# A helical minibinder against a maltose O-acetyltransferase

Target, a maltose O-acetyltransferase sequence from Bacillota: MNSQIGYVFAKILSKIKREKHKETINRWFVKQGVELRKGETGWINICSNIAKNEPHLISIGNNTTIGGEVEFVTHDNSVSKVISGTSDLFGKIYIGENCFIGARSVILYGVTIADNVIVAAGSVVTKSIDESNVIVAGNPAKIVSTWERYAEKYKDYAWSLNEVTRKEMIRQTSDGVNLVKR

Starting binder, 69 residues: MREYTAEELNSLAGLMEFMQDFFQRNPEAIRRLEEAYEAADDGEELTEPELVRRIQAILHRLFGFDFDQ

A model of the two together, with the target as the first chain:
């Protein structure tokens, strides 16, 4: 999807109830040919480049969240520079259940990601991730933590948001209480 | 562009597919859509049919598309 129109679609869809907004995005990607296992998933940002090329090579598990501007790379024509008479490599991308794919991450063809994996924002996943309950980061992405360590580190910073908008919550936190510091 | 049925154009998913197709061919027109949509935004939550009708009205006004009922 063109990123400019994806941004406009996000604005348009923000006017309907959140559950319907999520359902509409899910149906959109299924209509484009992406497999959503169990017929649904968590939140998928409409601006992510999932269905542009070979959506039929992509399978996403239940309750998985895809952040904004994630790139699913299902083919690679660089092989044509090396092997005469060829055009492309292709690979299936299989994302497990209950994952979180951080914004602006890149997932290469042939990658399988196990259940309960967090891919940190801006990561480039070049190899399959076979271990669950981990966090991967970087280019190339590597395991940098576990879900247990992550929970322990941030348990006192985590918010429980009700149906209040993110902009209103940021305004209310101008005093800096429970904001993460790096 | 392929032809879209009235049923498709009266559904949110079908209307979005139509818009993606049109604006891929006319990327310079995306800003006009965004501005018109923002100008029409009254801050109220909409049902899906209400959103479809609002988008259809904007597309008709800006680009002349005729959406039957």
């Amino acid at each position: 999807m063109n990123s400019q129109i994806g941004y406009v679609f996000a604005k348009i869809l923000s006017k309907i109830k959140r559950e319907k907004h999520k359902e509409t995005i899910n149906r959109w990607f299924v209509k484009q040919g992406v497999e959503l296992r169990k017929g649904e998933t968590g939140w998928i940002n409409i601006c992510s480049n999932i269905a542009k090329n070979e959506p039929h090579l992509i399978s996403i598990g239940n309750n998985t969240t895809i952040g904004g501007e994630v790139e699913f790379v299902t083919h690679d024509n660089s092989v044509s520079k090396v092997i005469s008479g060829t055009s492309d490599l292709f690979g299936k991308i299989y994302i497990g259940e209950n994952c979180f794919i951080g914004a602006r991450s890149v997932i290469l063809y042939g990658v399988t990601i196990a259940d309960n994996v967090i891919v940190a924002a801006g990561s480039v996943v070049t190899k399959s991730i076979d271990e669950s309950n981990v966090i991967v980061a970087g280019n190339p992405a590597k395991i940098v933590s576990t879900w247990e360590r992550y929970a322990e580190k941030y348990k006192d910073y985590a918010w429980s948001l009700n149906e209040v908008t993110r902009k209103e919550m940021i305004r209310q936190t101008s005093d800096g209480v429970n904001l993460v510091k790096r | 562009m392929r032809e879209y049925t009235a049923e498709e154009l009266n559904s949110l998913a079908g209307l979005m597919e139509f818009m993606q197709d049109f604006f891929q061919r006319n990327p310079e027109a995306i800003r006009r859509l965004e501005e018109a949509y923002e100008a029409a935004d009254d801050g109220e939550e909409l049902t899906e049919p209400e959103l479809v009708r609002r988008i259809q009205a904007i597309l008709h006004r800006l680009f002349g598309f005729d959406f039957d009922q």

The site is mostly helical. One stretch of the target presents hydrophobic I5, V8, F9 and I12 beside the lysines K11 and K15, and another presents T24, R27 and W28. The starting binder covers this surface mainly with its second, third and fourth helices and a connecting loop.

All structures and outcomes here come from computational prediction, not from experiment. Each mutant is made from, and compared with, the best design so far, called the reference.

## Helices 2 and 3 along the target's helical face

The first edit is E17Y, in binder helix 2, and the modelled interaction gets stronger. The glutamate packs only against target W28. Tyrosine keeps that contact, reaches target F29, I46 and N49, and hydrogen bonds to the backbone of I46. A ring with a polar tip plausibly suits this largely nonpolar patch better than a carboxylate does. Binder M16 loses contact with target L13 and W28, while the binder's N-terminal segment engages target W28, K31 and Q32. This mutant becomes the reference.

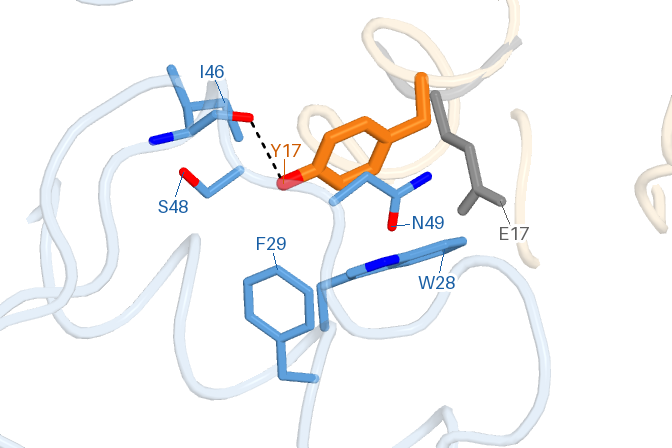
E17Y near target W28, F29, I46 and N49, with the old binder laid onto the new pose, the old side chain gray, the new one orange and target residues blue. In every panel, a dashed line is a polar contact in that particular model; some don't hold up in repeat predictions, and the text doesn't count them.

E34V, in helix 3, leaves predicted affinity about the same. Glutamate lies against target Y7 and V8, which the shorter valine only grazes. Binder E38 also loses its salt bridge to target K11, but binder L12 and M19 gain packing on target I12, perhaps in compensation. The edit is not kept.

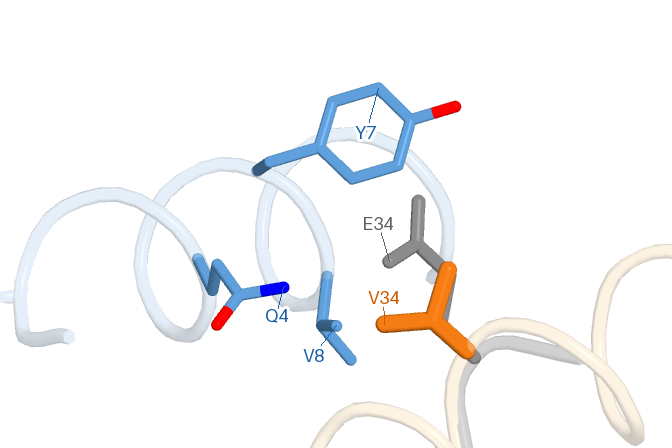
E34V beside target Q4, Y7 and V8.

Together, M16Y in helix 2 and E38Y in helix 3 are strongly disfavored by the calculation. Methionine 16 fits among target F9, I12 and I46, whereas tyrosine misses I12. At binder position 38, tyrosine still packs on target K11 but cannot form the salt bridge. A rigid ring may fit poorly where a flexible chain lay, and the lost charge may matter too, but this mutant cannot separate the two. Both edits are dropped.

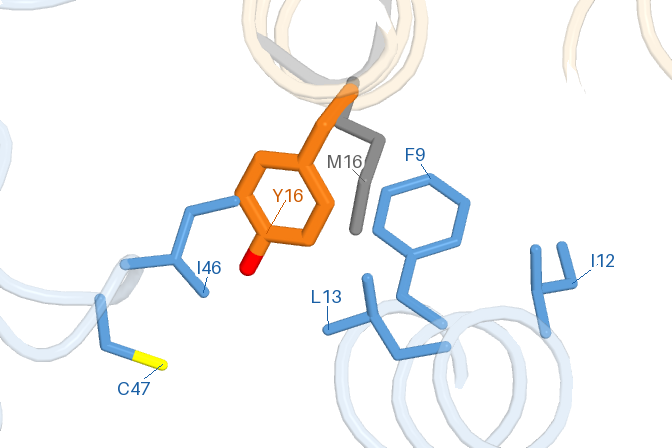
M16Y among target F9, I12, L13 and I46.

With Q20N, in helix 2, predicted affinity is much lower. The edit keeps the amide and removes one methylene, and both side chains pack on target F9. Elsewhere, binder E34 loses target Y7 while a few new contacts form. These changes do not explain so large a penalty. Glutamine stays.

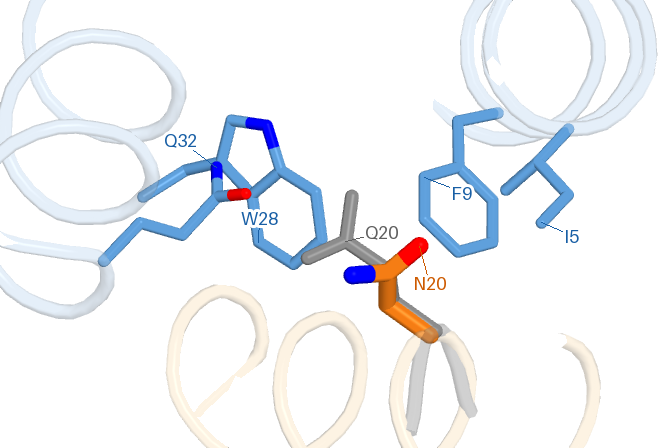
Q20N near target I5, F9, W28 and Q32, with the old binder laid onto the new pose.

## Around target W28 and the K11–K15 stretch

A13M, in helix 2, makes no appreciable difference to the modelled interaction. Alanine touches only target W28, while methionine also reaches T24, I25 and I46. However, binder M16 loses its packing on target I12 and I46, so the long side chain may gain contacts at its neighbor's expense. The reference is unchanged.

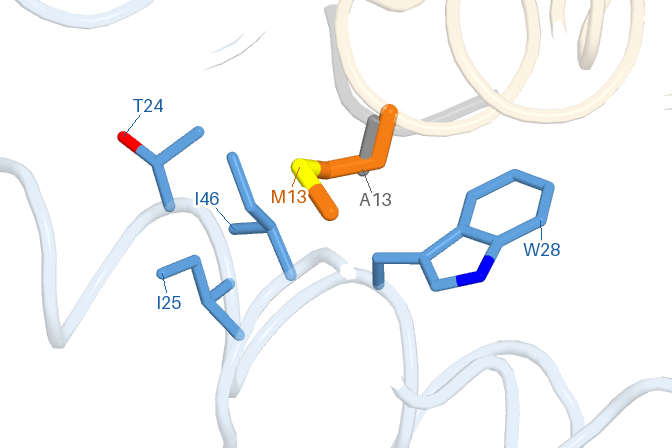
A13M among target T24, I25, W28 and I46.

The next mutant combines S11N and Y37F, and is favored by the calculation. In the loop before helix 2, asparagine packs on target W28, which serine hardly reaches. In helix 3, removing the tyrosine hydroxyl shifts the ring's contacts from target K11 and I12 to I12 and K15. Phenylalanine should suit an isoleucine and the hydrocarbon part of a lysine, although neither edit can be credited alone. Both enter the reference.

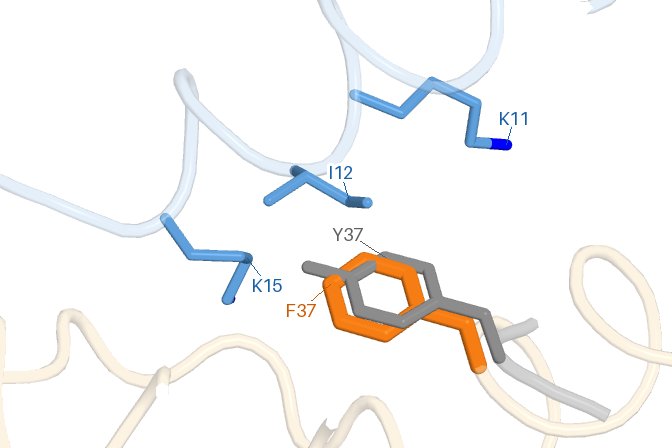
Y37F beside target K11, I12 and K15.

A13V raises predicted affinity. Valine extends the alanine's contact with target W28 to T24, I25 and I46, the same residues that methionine reaches. This time binder M16 keeps its contacts, although some packing by binder Y4, L12 and L51 is lost. The comparison suggests that a compact hydrophobic group fills this hollow without disturbing M16. V13 is carried forward.

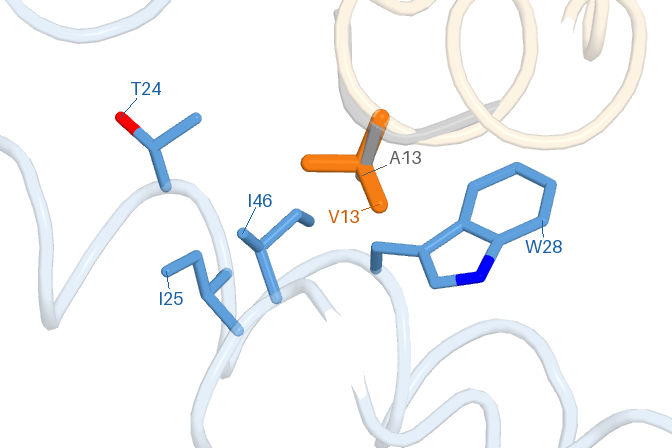
A13V among target T24, I25, W28 and I46.

N11Y with E34Q is expected to hurt severely. In the reference, binder N11 rests on target W28 and binder E34 on target Y7 and V8. The mutant cannot be placed on the target with confidence, so its contacts are unknown. Since position 34 tolerates valine, the bulky tyrosine is a reasonable suspect, but neither edit is tested alone. Both are discarded.

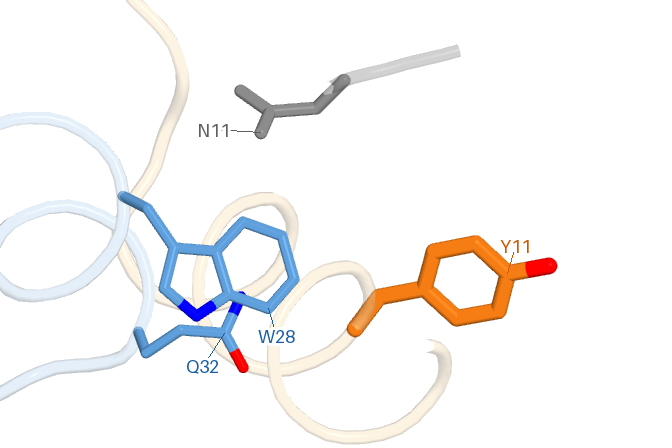
N11Y near target W28 and Q32, with the mutant laid onto the earlier design's pose.

## Helices 3 and 4 opposite target K15 and R27

With E48P, in helix 4, the modelled interaction gets much weaker. Proline gives up the glutamate's salt bridge to target R27 and packs on target I16 instead. Hydrogen bonds from binder R2 and E8 to target Q32 also disappear. The lost charge pair is a likely cause, though proline's constraint on the backbone may contribute. Glutamate is retained.

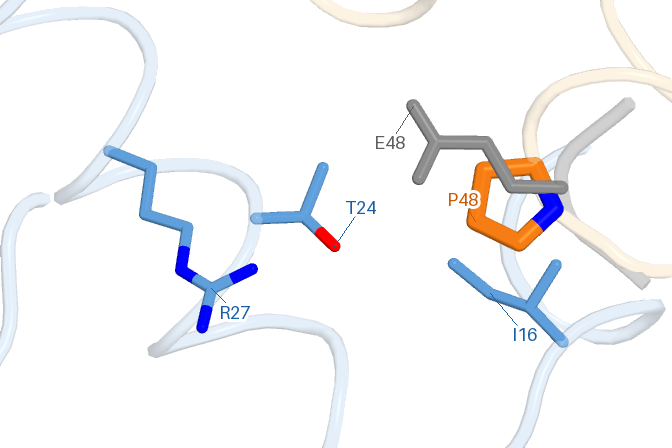
E48P near target I16, T24 and R27.

F37V lowers predicted affinity. The phenylalanine ring lies against target I12 and K15, while valine only brushes K11 and I12 and appears too short to span the gap. Binder L33 gains packing on target V8, and binder E38 a hydrogen bond to target Y7, evidently without making up the loss. F37 stays.

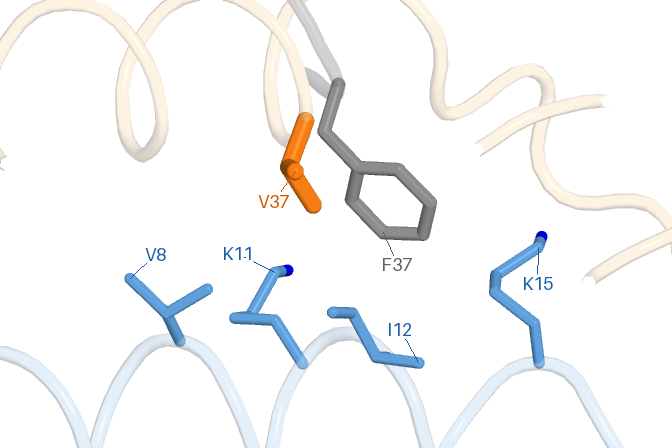
F37V facing target V8, K11, I12 and K15.

R31Q with F37W, both in helix 3, is disfavored by the calculation. Arginine 31 scarcely meets target Q4, and glutamine makes no lasting contact. Tryptophan keeps the phenylalanine's partners and adds target K11, yet binder M16, Q20 and E34 lose packing on target I46, I5 and Y7, respectively. Binder R54 also comes near the like-charged target K15. The larger ring may unsettle the fit, but R31Q could share responsibility. Neither is kept.

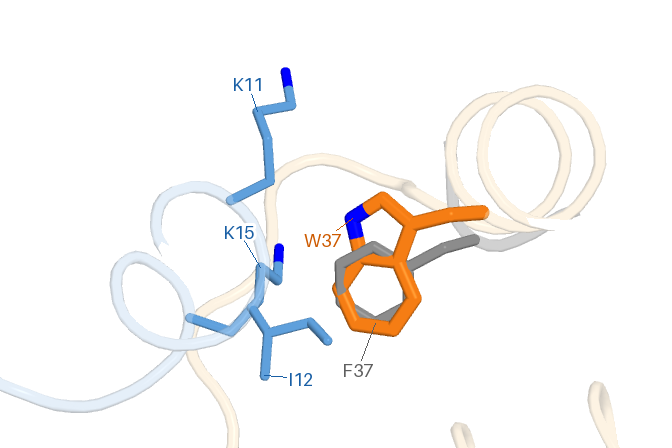
F37W against target K11, I12 and K15.

## Glutamates facing the target's lysines

E7D, in helix 1, is neutral in the calculation. Glutamate packs against target K31 and forms a salt bridge with it, whereas the shorter aspartate holds no consistent contact. This pairing seems to contribute little, perhaps because water competes well for exposed charges. The reference keeps E7.

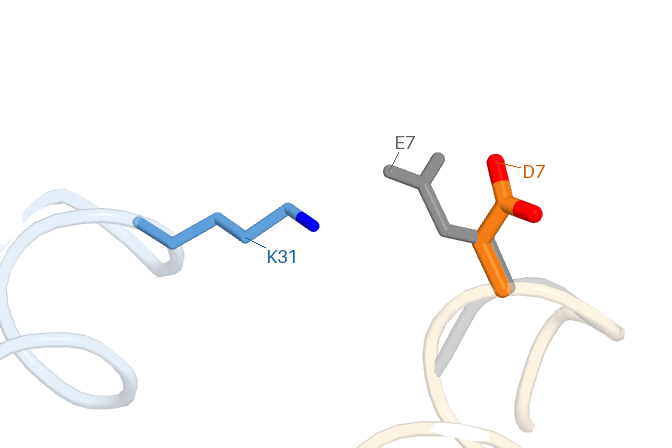
E7D opposite target K31.

Predicted affinity also stays level with E45M, in the loop before helix 4. The glutamate's packing on target K17 gives way to methionine contacts with target K15 and I16, apparently an even exchange. The edit is not adopted.

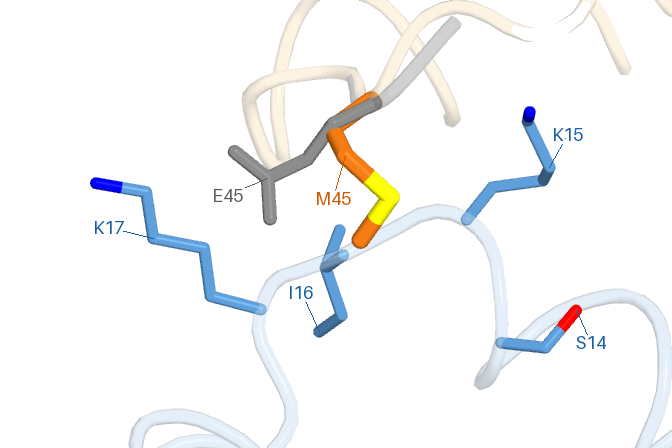
E45M beside target K15, I16 and K17.

E38Q is expected neither to help nor to hurt. A hydrogen bond to target K11 replaces the glutamate's packing and salt bridge, so a neutral polar partner appears sufficient. Lost charge alone is therefore an unlikely explanation for the earlier M16Y/E38Y result. The reference keeps E38.

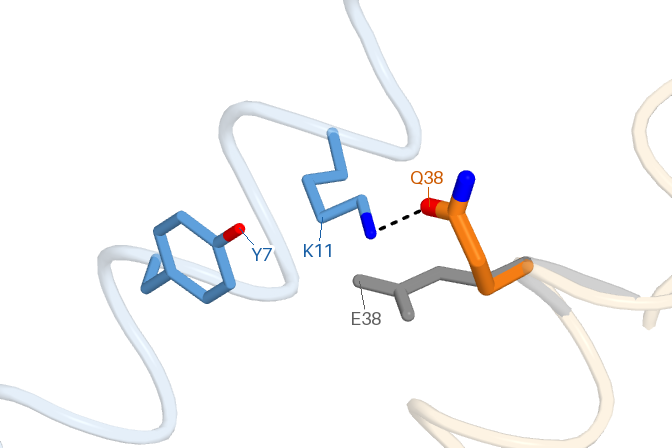
E38Q near target Y7 and K11.

## The target's N-terminal end

F23W, in helix 2, weakens the modelled interaction. Both rings pack on target I5, so the larger indole gains no new partner. It may fit less comfortably, but the contacts do not show why. Phenylalanine remains.

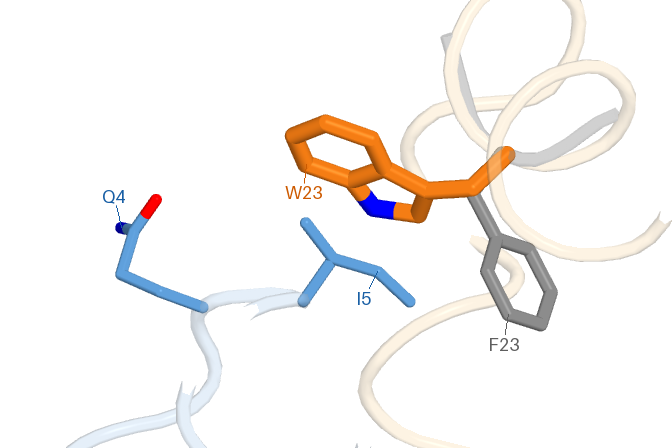
F23W beside target Q4 and I5.

I30S, in helix 3, is expected to hurt. Isoleucine packs on target Q4 and I5, while serine loses I5 and makes only glancing contact with Q4. The small polar side chain probably leaves hydrophobic surface uncovered. The edit is not kept.

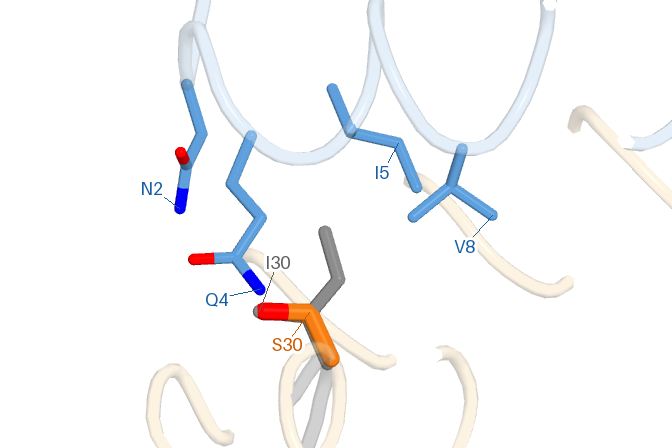
I30S near target Q4, I5 and V8.

## What the target wants

The best design is the reference established by A13V, carrying S11N, A13V, E17Y and Y37F. The calculation favors it greatly over the start, and its predicted interface is confident.

Final binder: MREYTAEELNNLVGLMYFMQDFFQRNPEAIRRLEEAFEAADDGEELTEPELVRRIQAILHRLFGFDFDQ

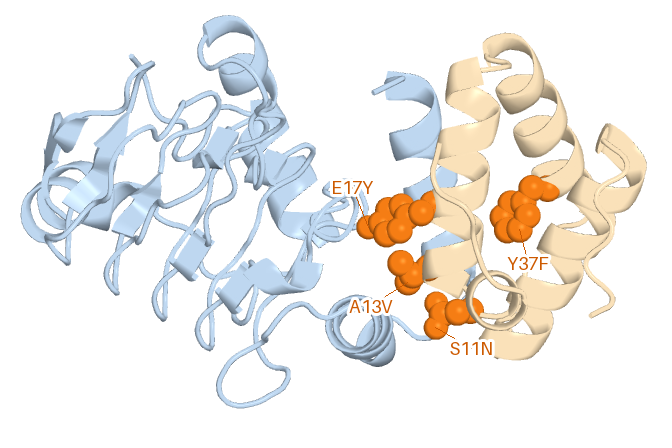
The final complex, with the target pale blue, the binder pale orange and side chains that differ from the start shown as orange spheres.

The predictions favor closely sized hydrophobic groups around target W28 and I46: a compact valine at binder position 13, and a tyrosine at 17 that packs broadly and hydrogen bonds to the target backbone. Along the target's first helical stretch, they favor binder F23 and I30 against I5, and F37 against I12 and K15. Binder M16 and N11 are worth keeping, though the evidence for each comes from paired edits.

Among polar positions, the predictions favor retaining binder Q20, and E48 opposite target R27. Binder positions 7, 34, 38 and 45 each tolerate a substitution without predicted gain. The changes to avoid are small side chains at 30 or 37, a shorter amide at 20, proline at 48 and tryptophan at 23. With less certainty, the predictions also argue against tyrosine at 11 or 16 and tryptophan at 37.